# Designing a minibinder for a bacterial VOC domain-containing protein

Target sequence: MKAGHIELPVSDPVRSMKFYTEVLGFKLDVNQDNRFIWLTSNGYTLLLRPGKPATGDFSASPNLCLYVADVAGAVHRLAAHGVQLIEHSSCIHFRDPDGHWFQVANPGDDHSSDAASGA

Starting binder sequence: GGYTLNKPFRARAINKKTGKKAVIEIVEAAEFKGEPTFLVRIKEENDYPYYSAMNESQLKEFFKKYTAEPENFGILRDEKGKERVLKLEDFQ

Folding the sequences together gives this model.
């Protein structure tokens, strides 16, 4: 078996396409009728498709970690776009418009694994 | 951006509405539309810390929600190397 992509249900595919490309820096690969949005980041593939995501806390939900060289600068840029960021156990979490969870981290720091106090 | 925060600003506070204790920090600076914007870290009692971006006017409005005491002053440096001291009274 080979991993293909991760699929995210979104309430407004066009709104989410703009957020993922303009704020998160994903590249648009294919837009199928403004309903199925294929995105890439350095070979990683996301599909945004119509649906209603379940709400949940970041500790009980999948988190997609976005690597950056300058975490503080990325946090500031995200906050300037109106994204609320939460700190827990030295990790920075945030949500997309539909509540899908992300992290921002430096790849050098991520190698020490998640040191969360539980979950 | 065009600004660097050489020294973070920190204050201890109490939320006037809820009575919760808080720590409010300015931890980063950048430039937006020719003026400084600040990355503010807020840790209220029993909540996760969170970050918000604010300009000086937004910080002044934000601090109205709190009774605050400074723990230090911040130092903001522009691209030309000119430094400015950030004090709690600048946001009240």
């Amino acid at each position: 078996m080979k991993a293909g992509h991760i699929e995210l249900p979104v309430s407004d595919p066009v709104r989410s396409m703009k957020f993922y490309t303009e704020v998160l820096g994903f590249k648009l690969d294919v837009n199928q009728d403004n309903r199925f949005i294929w995105l890439t980041s350095n070979g990683y593939t996301l599909l945004l498709r119509p649906g209603k995501p379940a709400t949940g806390d970041f500790s009980a939900s999948p988190n997609l970690c976005l690597y950056v060289a300058d975490v503080a600068g990325a946090v500031h840029r995200l906050a300037a776009h109106g994204v609320q960021l939460i700190e827990h156990s030295s990790c920075i979490h945030f949500r997309d418009p539909d509540g899908h969870w992300f992290q921002v981290a430096n790849p050098g720091d991520d190698h020490s694994s998640d040191a969360a106090s539980g979950a | 951006g065009g600004y660097t925060l050489n020294k973070p600003f920190r204050a201890r506070a109490i939320n006037k509405k809820t009575g919760k204790k808080a720590v409010i920090e300015i931890v980063e600076a950048a430039e937006f539309k020719g003026e400084p914007t600040f990355l503010v870290r807020i840790k209220e009692e029993n909540d996760y810390p969170y970050y918000s971006a604010m300009n000086e006017s937004q910080l002044k409005e934000f601090f109205k929600k709190y009774t605050a005491e400074p723990e230090n002053f911040g130092i903001l440096r522009d691209e030309k190397g000119k430094e400015r001291v950030l004090k709690l009274e600048d946001f009240q």

All structures and outcomes here are computed rather than measured, so every statement about binding is a prediction from a modeled interface.

## Design 1: Y50R

In what direction, if any, would Y50R move predicted binding? In neither; it stays about level. The binder's Tyr50, on strand 5, packs against the target's Gln84, whereas arginine only grazes Leu85 and Ile86. The ring's contact therefore seems dispensable. The starting design remains the current lead.

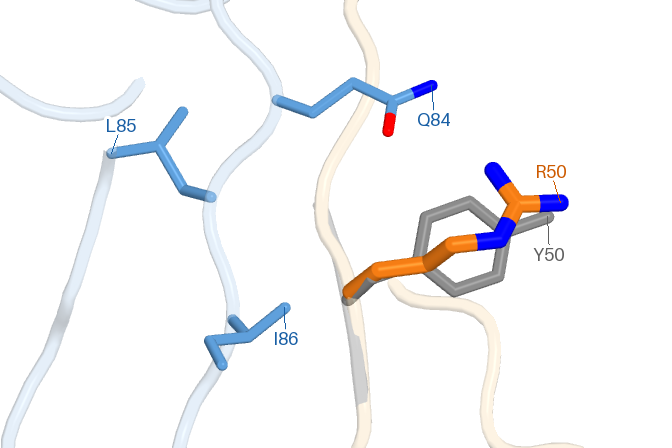
Y50R beside the target's Gln84, Leu85 and Ile86, with the old side chain gray, the new one orange and target residues blue. Only one of the repeated predictions is pictured each time, with dashes for its possible hydrogen bonds; a bond that most other predictions lack is treated as absent in the text.

## Design 2: T37A

After T37A, is the binder predicted to bind more or less avidly? Apparently neither. The binder's Thr37, on strand 4, only brushes the target's helical His76, and alanine does the same. Threonine's hydroxyl and methyl appear to contribute little, and the mutation is set aside.

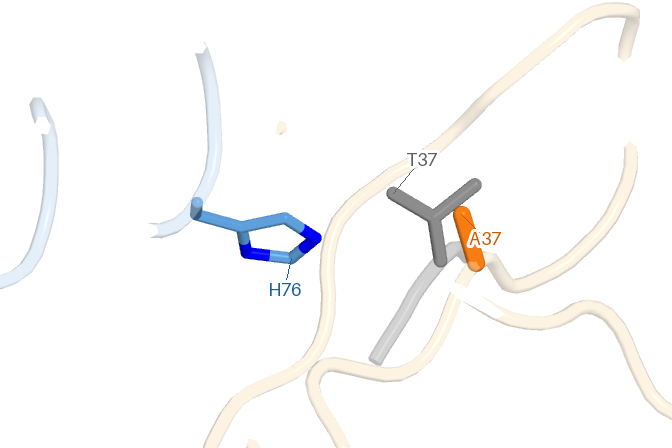
T37A next to the target's His76.

## Design 3: S52Y

Relative to the current lead, would S52Y be expected to raise or lower binding? Most likely neither. On binder strand 5, Ser52 makes slight contact with the target's Ala79, while tyrosine reaches over to pack against Val83 and Gln84. The ring fits, but extra contact need not bring a benefit. Serine stays.

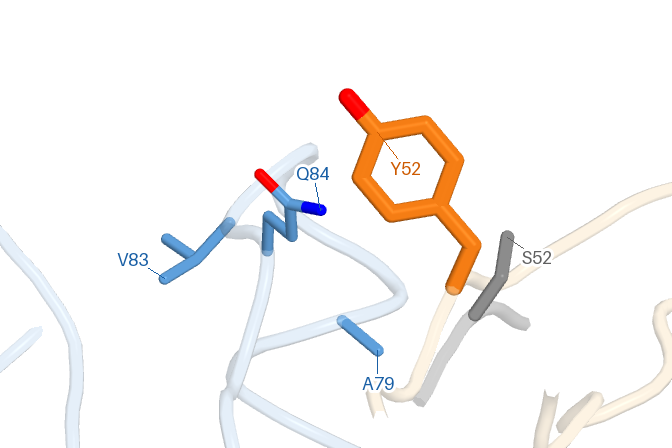
S52Y with the target's Ala79, Val83 and Gln84.

## Design 4: A53P

Does the prediction class A53P as a stronger binder, a weaker binder or no change? A far weaker binder. Ala53, on binder strand 5, sits against Ala79 and Ala80 of the target helix. With proline, no reliable bound arrangement emerges. Proline lacks a backbone NH and restricts backbone angles, so it may distort the strand or crowd this close contact. The mutation is dropped.

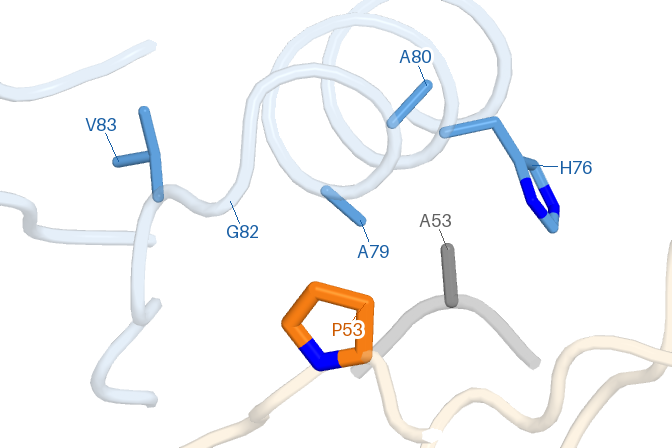
A53P among the target's His76, Ala79, Ala80, Gly82 and Val83.

## Design 5: T37S

How would binding shift if the binder took on T37S? It is predicted to strengthen greatly. Where Thr37 only skims the target's His76, Ser37 hydrogen-bonds to it through both side chain and backbone. The binder's Glu28 also gains packing against the target's Ala72.

Alanine at position 37 gives no gain, so a smaller side chain is not enough. The likely advantage is a hydroxyl that, freed of threonine's methyl, can turn toward the histidine. This design becomes the current lead.

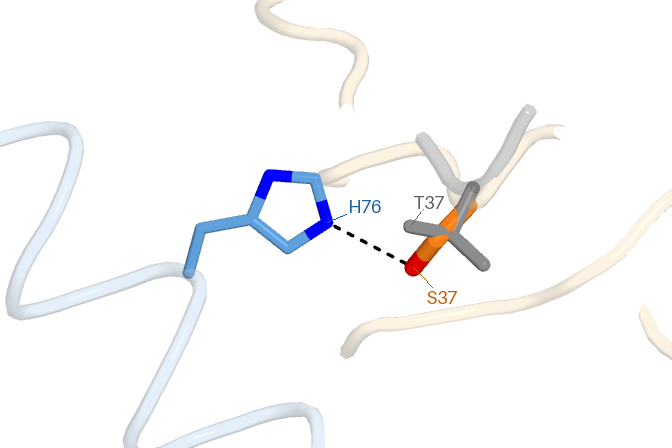
T37S beside the target's His76.

## Design 6: A53F

Which way, if at all, would A53F move modeled binding? Sharply downward. The binder's Ala53 rests its methyl against the target's Ala79 and Ala80, and the phenylalanine version cannot be placed on the target with confidence. Taken with proline, this suggests a tight space that a large ring overfills, however hydrophobic it is. Alanine is retained.

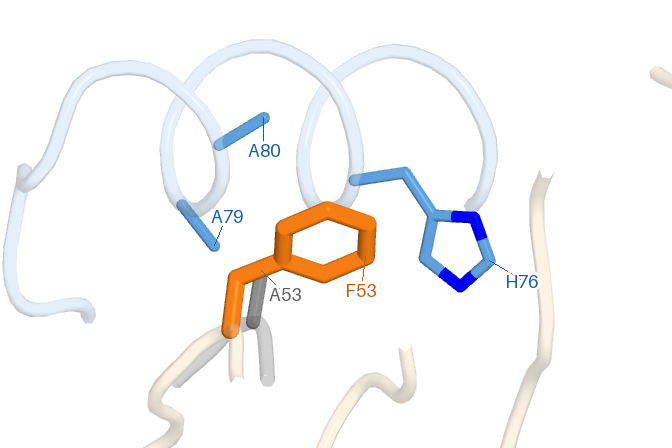
A53F facing the target's His76, Ala79 and Ala80.

## Design 7: K33R

With K33R, should we expect more or less avid binding? Neither; it looks unchanged. Lys33 lies in a binder loop and makes no lasting contact with the target, and neither does arginine. The swap preserves a positive charge that has no steady partner across the interface. It is not carried forward.

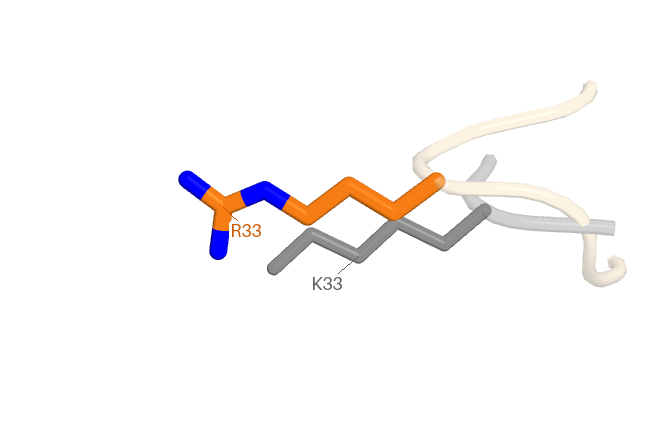
K33R, with no target residue near enough to be drawn.

## Design 8: A30V

Would A30V be expected to raise or lower binding against the current lead? Lower it, and by a lot. Ala30, on binder strand 3, lightly touches the target's His76, while valine packs against it. More contact does not by itself explain the loss. Possibly the branched side chain crowds the histidine and compromises its hydrogen bonding. Alanine stays.

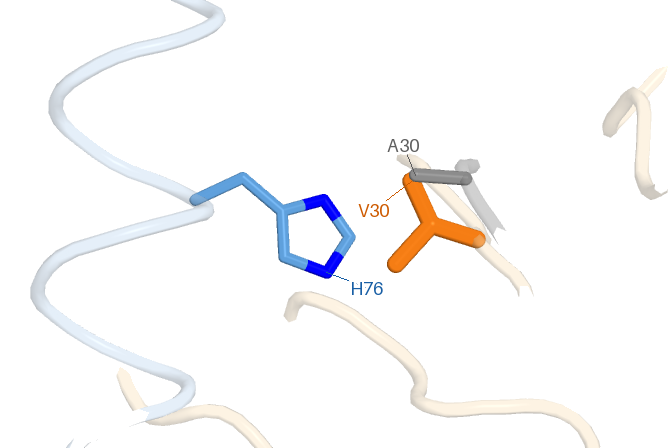
A30V against the target's His76.

## Design 9: F32S

Where does F32S fall in the predictions: stronger, weaker or no change? Essentially no change. Phe32, on binder strand 3, packs against the target's Ala80, and serine keeps no steady contact. A hydrogen bond from the binder's Glu28 to the target's His76 disappears too. These contacts do not explain why the losses cost so little. The current lead keeps Phe32.

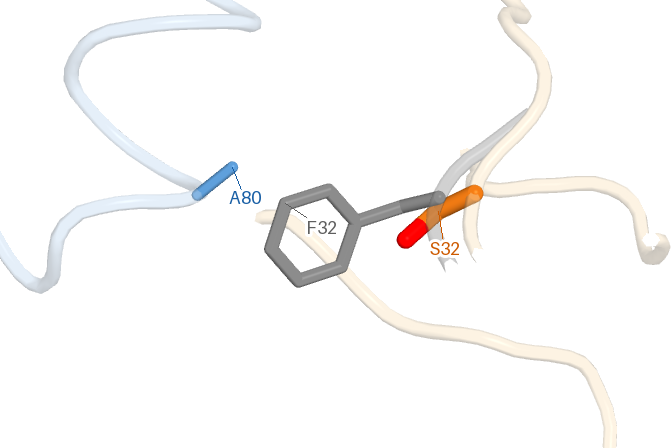
F32S near the target's Ala80.

## Design 10: Y48V

How would predicted binding respond to Y48V? It would probably not shift. Tyr48, in a binder loop, lies against the target's Phe58 and His88, whereas the shorter valine packs against Ile86. One hydrophobic contact may compensate for the others, or this loop position may simply contribute little. Tyrosine is kept.

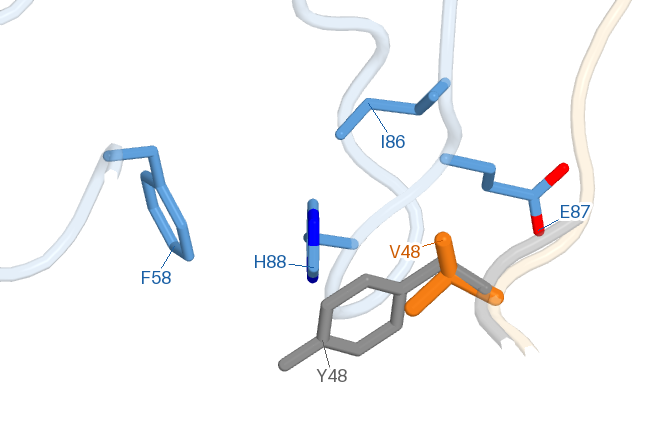
Y48V with the target's Phe58, Ile86, Glu87 and His88.

## Design 11: P49W

In what direction, if any, would P49W take computed binding? Upward. On binder strand 5, Pro49 packs against the target's Glu87 and forms a backbone-to-backbone hydrogen bond with it. Tryptophan preserves both interactions, while the binder's Ser37 loses its backbone hydrogen bond to the target's His76.

The contacts leave the gain unexplained. The broad indole may cover more of the glutamate, or removing proline may let the strand pair more comfortably. The current lead now carries T37S and P49W.

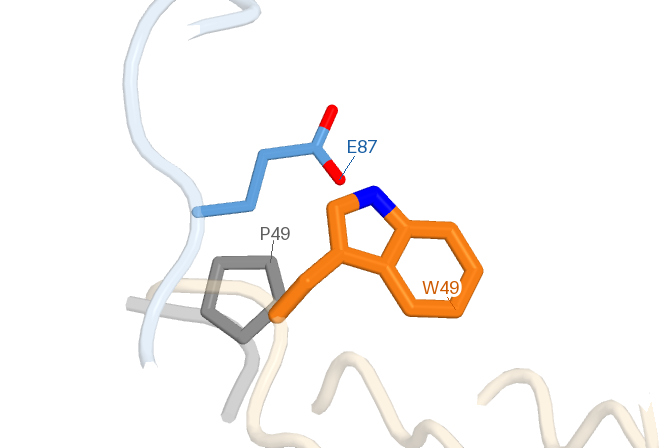
P49W alongside the target's Glu87.

## Design 12: A53D

After A53D, does the modeled binder hold the target more or less avidly? Far less avidly, it seems. The binder's Ala53 packs against the target's Ala79 and Ala80, but aspartate yields no dependable pose. Burying a carboxylate against methyl groups is probably costly. With proline and phenylalanine also faring badly, the site appears to need a small, nonpolar residue that suits a strand. The mutation is discarded.

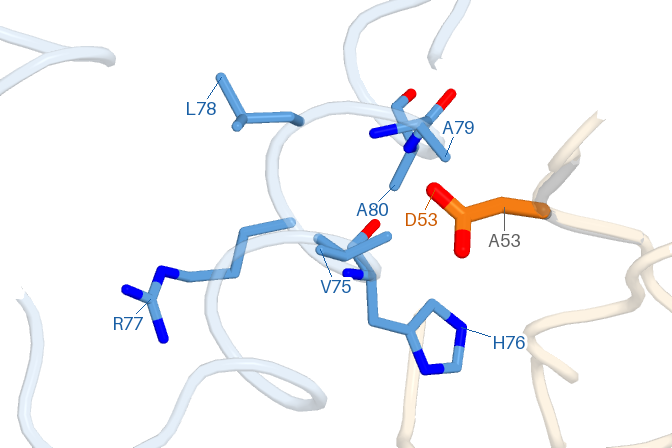
A53D laid onto the earlier design's pose, beside the target's Val75, His76, Arg77, Leu78, Ala79 and Ala80.

## Design 13: Y50F

Is Y50F expected to raise or lower binding relative to the current lead? Neither, most likely. The binder's Tyr50 now packs against the target's Ile86, and phenylalanine does likewise. The hydroxyl seems unnecessary, and the earlier arginine result suggests that even the ring is optional. The current lead stands.

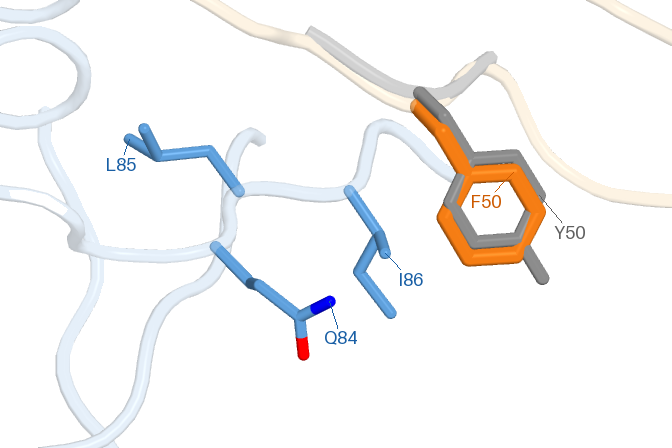
Y50F beside the target's Gln84, Leu85 and Ile86.

## Design 14: E28H

Into which predicted bin does E28H go: stronger binder, weaker binder or no change? Stronger binder. Glu28, on binder strand 3, packs against the target's Ala72 and His76 and hydrogen-bonds to His76, but it also brings a negative charge close to the target's Asp70.

Histidine keeps the packing and the hydrogen bond, adds contact with Gly73 and removes the like-charge pairing. Relief of repulsion and a flat ring's fit against the helix may both help, though this mutation cannot separate them. E28H joins T37S and P49W in the current lead.

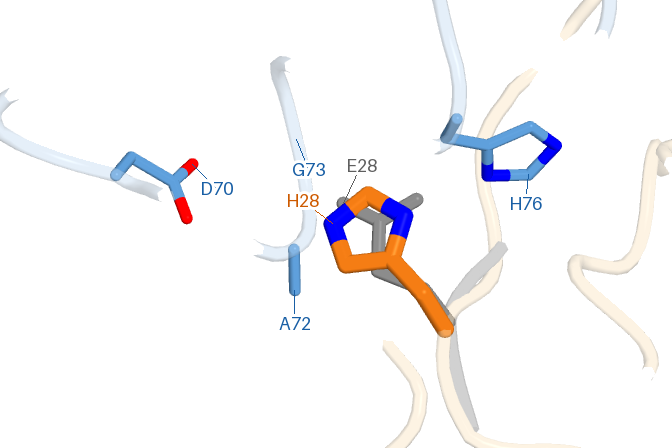
E28H among the target's Asp70, Ala72, Gly73 and His76.

## Design 15: L39P

What would happen to binding if the binder took on L39P? It is predicted to weaken greatly. Leu39, on binder strand 4, packs against the target's Val75 and His76, and proline retains only His76. The binder's His28 also loses its packing on Ala72 and its hydrogen bond to His76.

New contacts, from the binder's Ala30 to His76 and its Tyr50 to Gln84, do not compensate. Proline probably both removes hydrophobic packing and disturbs the sheet that positions its neighbors. Leucine stays.

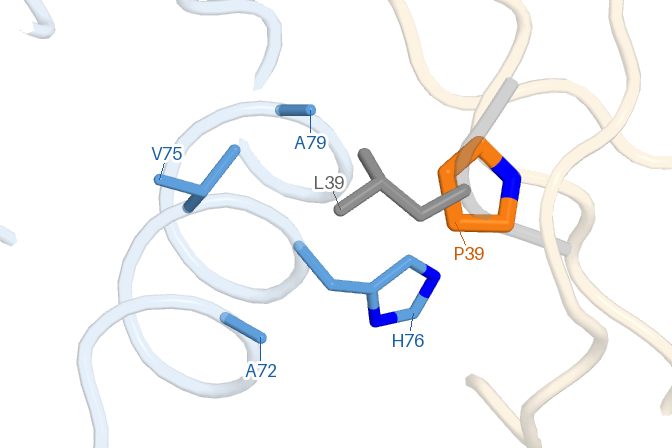
L39P facing the target's Ala72, Val75, His76 and Ala79.

## Design 16: F38Y

Which way, if any, would F38Y push predicted binding? Neither way; it holds about steady. Phe38, on binder strand 4, has only glancing contact with the target's His76, as does tyrosine. Side chains alternate faces along a strand, so this one probably points away from the surface formed by Ser37 and Leu39. The mutation is not adopted.

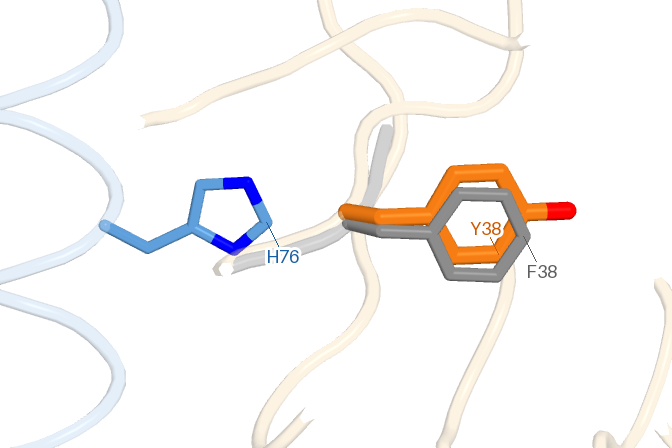
F38Y near the target's His76.

## Design 17: A29R

Does A29R make the modeled binding more or less avid? Apparently neither. Ala29, on binder strand 3, just grazes the target's His76, and the much longer arginine does no more. The binder's Phe32 gains packing against His76 without evident benefit. Position 29 seems to have room for a long side chain but little use for its charge, and alanine remains.

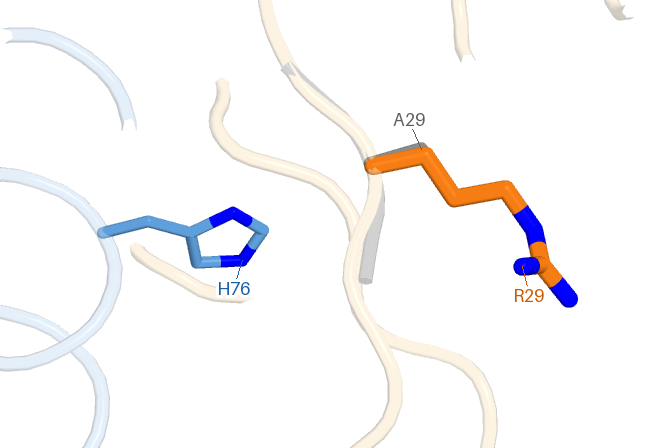
A29R near the target's His76.

## Design 18: Y48N

Compared with the current lead, should Y48N raise or lower predicted binding? It would likely leave it unchanged. The binder's Tyr48 here packs against the target's Phe58, Ile86 and His88. Asparagine gives up Phe58, keeps the others and hydrogen-bonds to His88. Since valine is also tolerated, this loop position appears to accept quite different chemistries. Tyrosine stays.

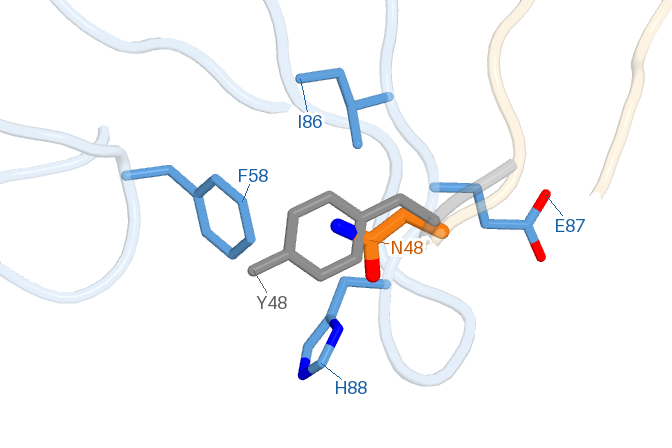
Y48N with the target's Phe58, Ile86, Glu87 and His88.

## Design 19: Y50F

With His28 now in the binder, is Y50F predicted to give a stronger binder, a weaker one or no change? Again, no real change. Either ring at binder position 50 packs against the target's Ile86, so the hydroxyl still appears dispensable. The current lead is retained.

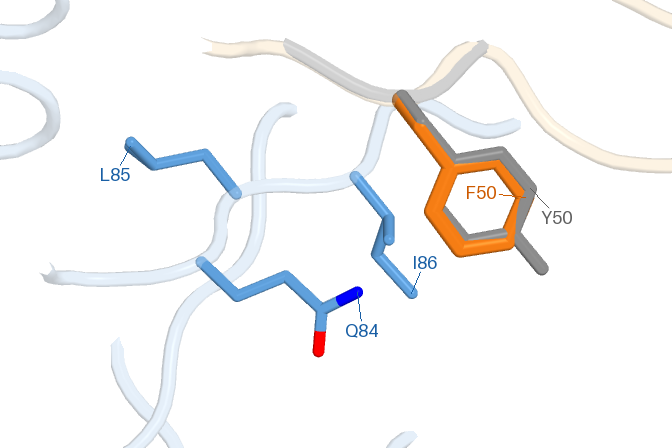
Y50F next to the target's Gln84, Leu85 and Ile86.

## What this target wants from a binder

The best design overall is design 14, which carries T37S, P49W and E28H. It has a confidently modeled interface and is predicted to bind far better than the starting design.

Final binder sequence: GGYTLNKPFRARAINKKTGKKAVIEIVHAAEFKGEPSFLVRIKEENDYWYYSAMNESQLKEFFKKYTAEPENFGILRDEKGKERVLKLEDFQ

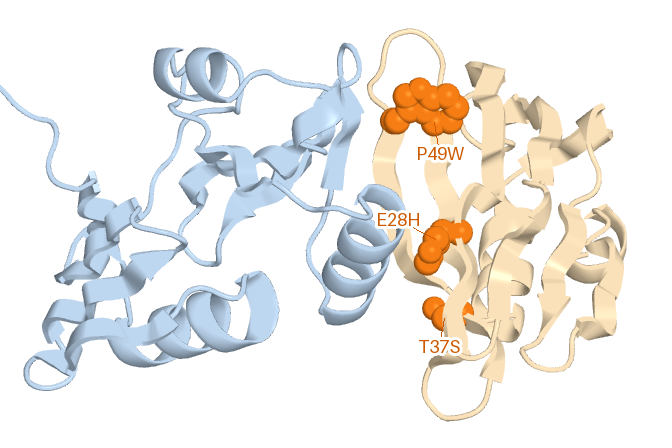
The whole final complex, with the target pale blue, the binder pale orange and the side chains that differ from the start as orange spheres.

Against the target's helix, the predictions favor small or flat hydrogen-bonding side chains around His76: serine at binder position 37 and histidine at 28. They also favor closely fitted nonpolar residues, with Leu39 against the target's Val75 and His76, Ala53 against Ala79 and Ala80, and alanine over valine at binder position 30.

Along the target's strand, the binder's Trp49 and Tyr51 pair backbone to backbone with Glu87 and Leu85, respectively, and tryptophan is favored over proline at 49. Tyr51 also packs against the target's Val75 and hydrogen-bonds to Glu87, which forms a salt bridge with the binder's Arg41. Tyr51 and Arg41 persist in the final model, but neither is tested by mutation.

Binder positions 29, 32, 33, 38, 48, 50 and 52 tolerate the mutations tried, with no predicted gain. The predictions argue against proline at 39 or 53, bulk or negative charge at 53, extra bulk at 30 and, probably, an acidic side chain near the target's Asp70.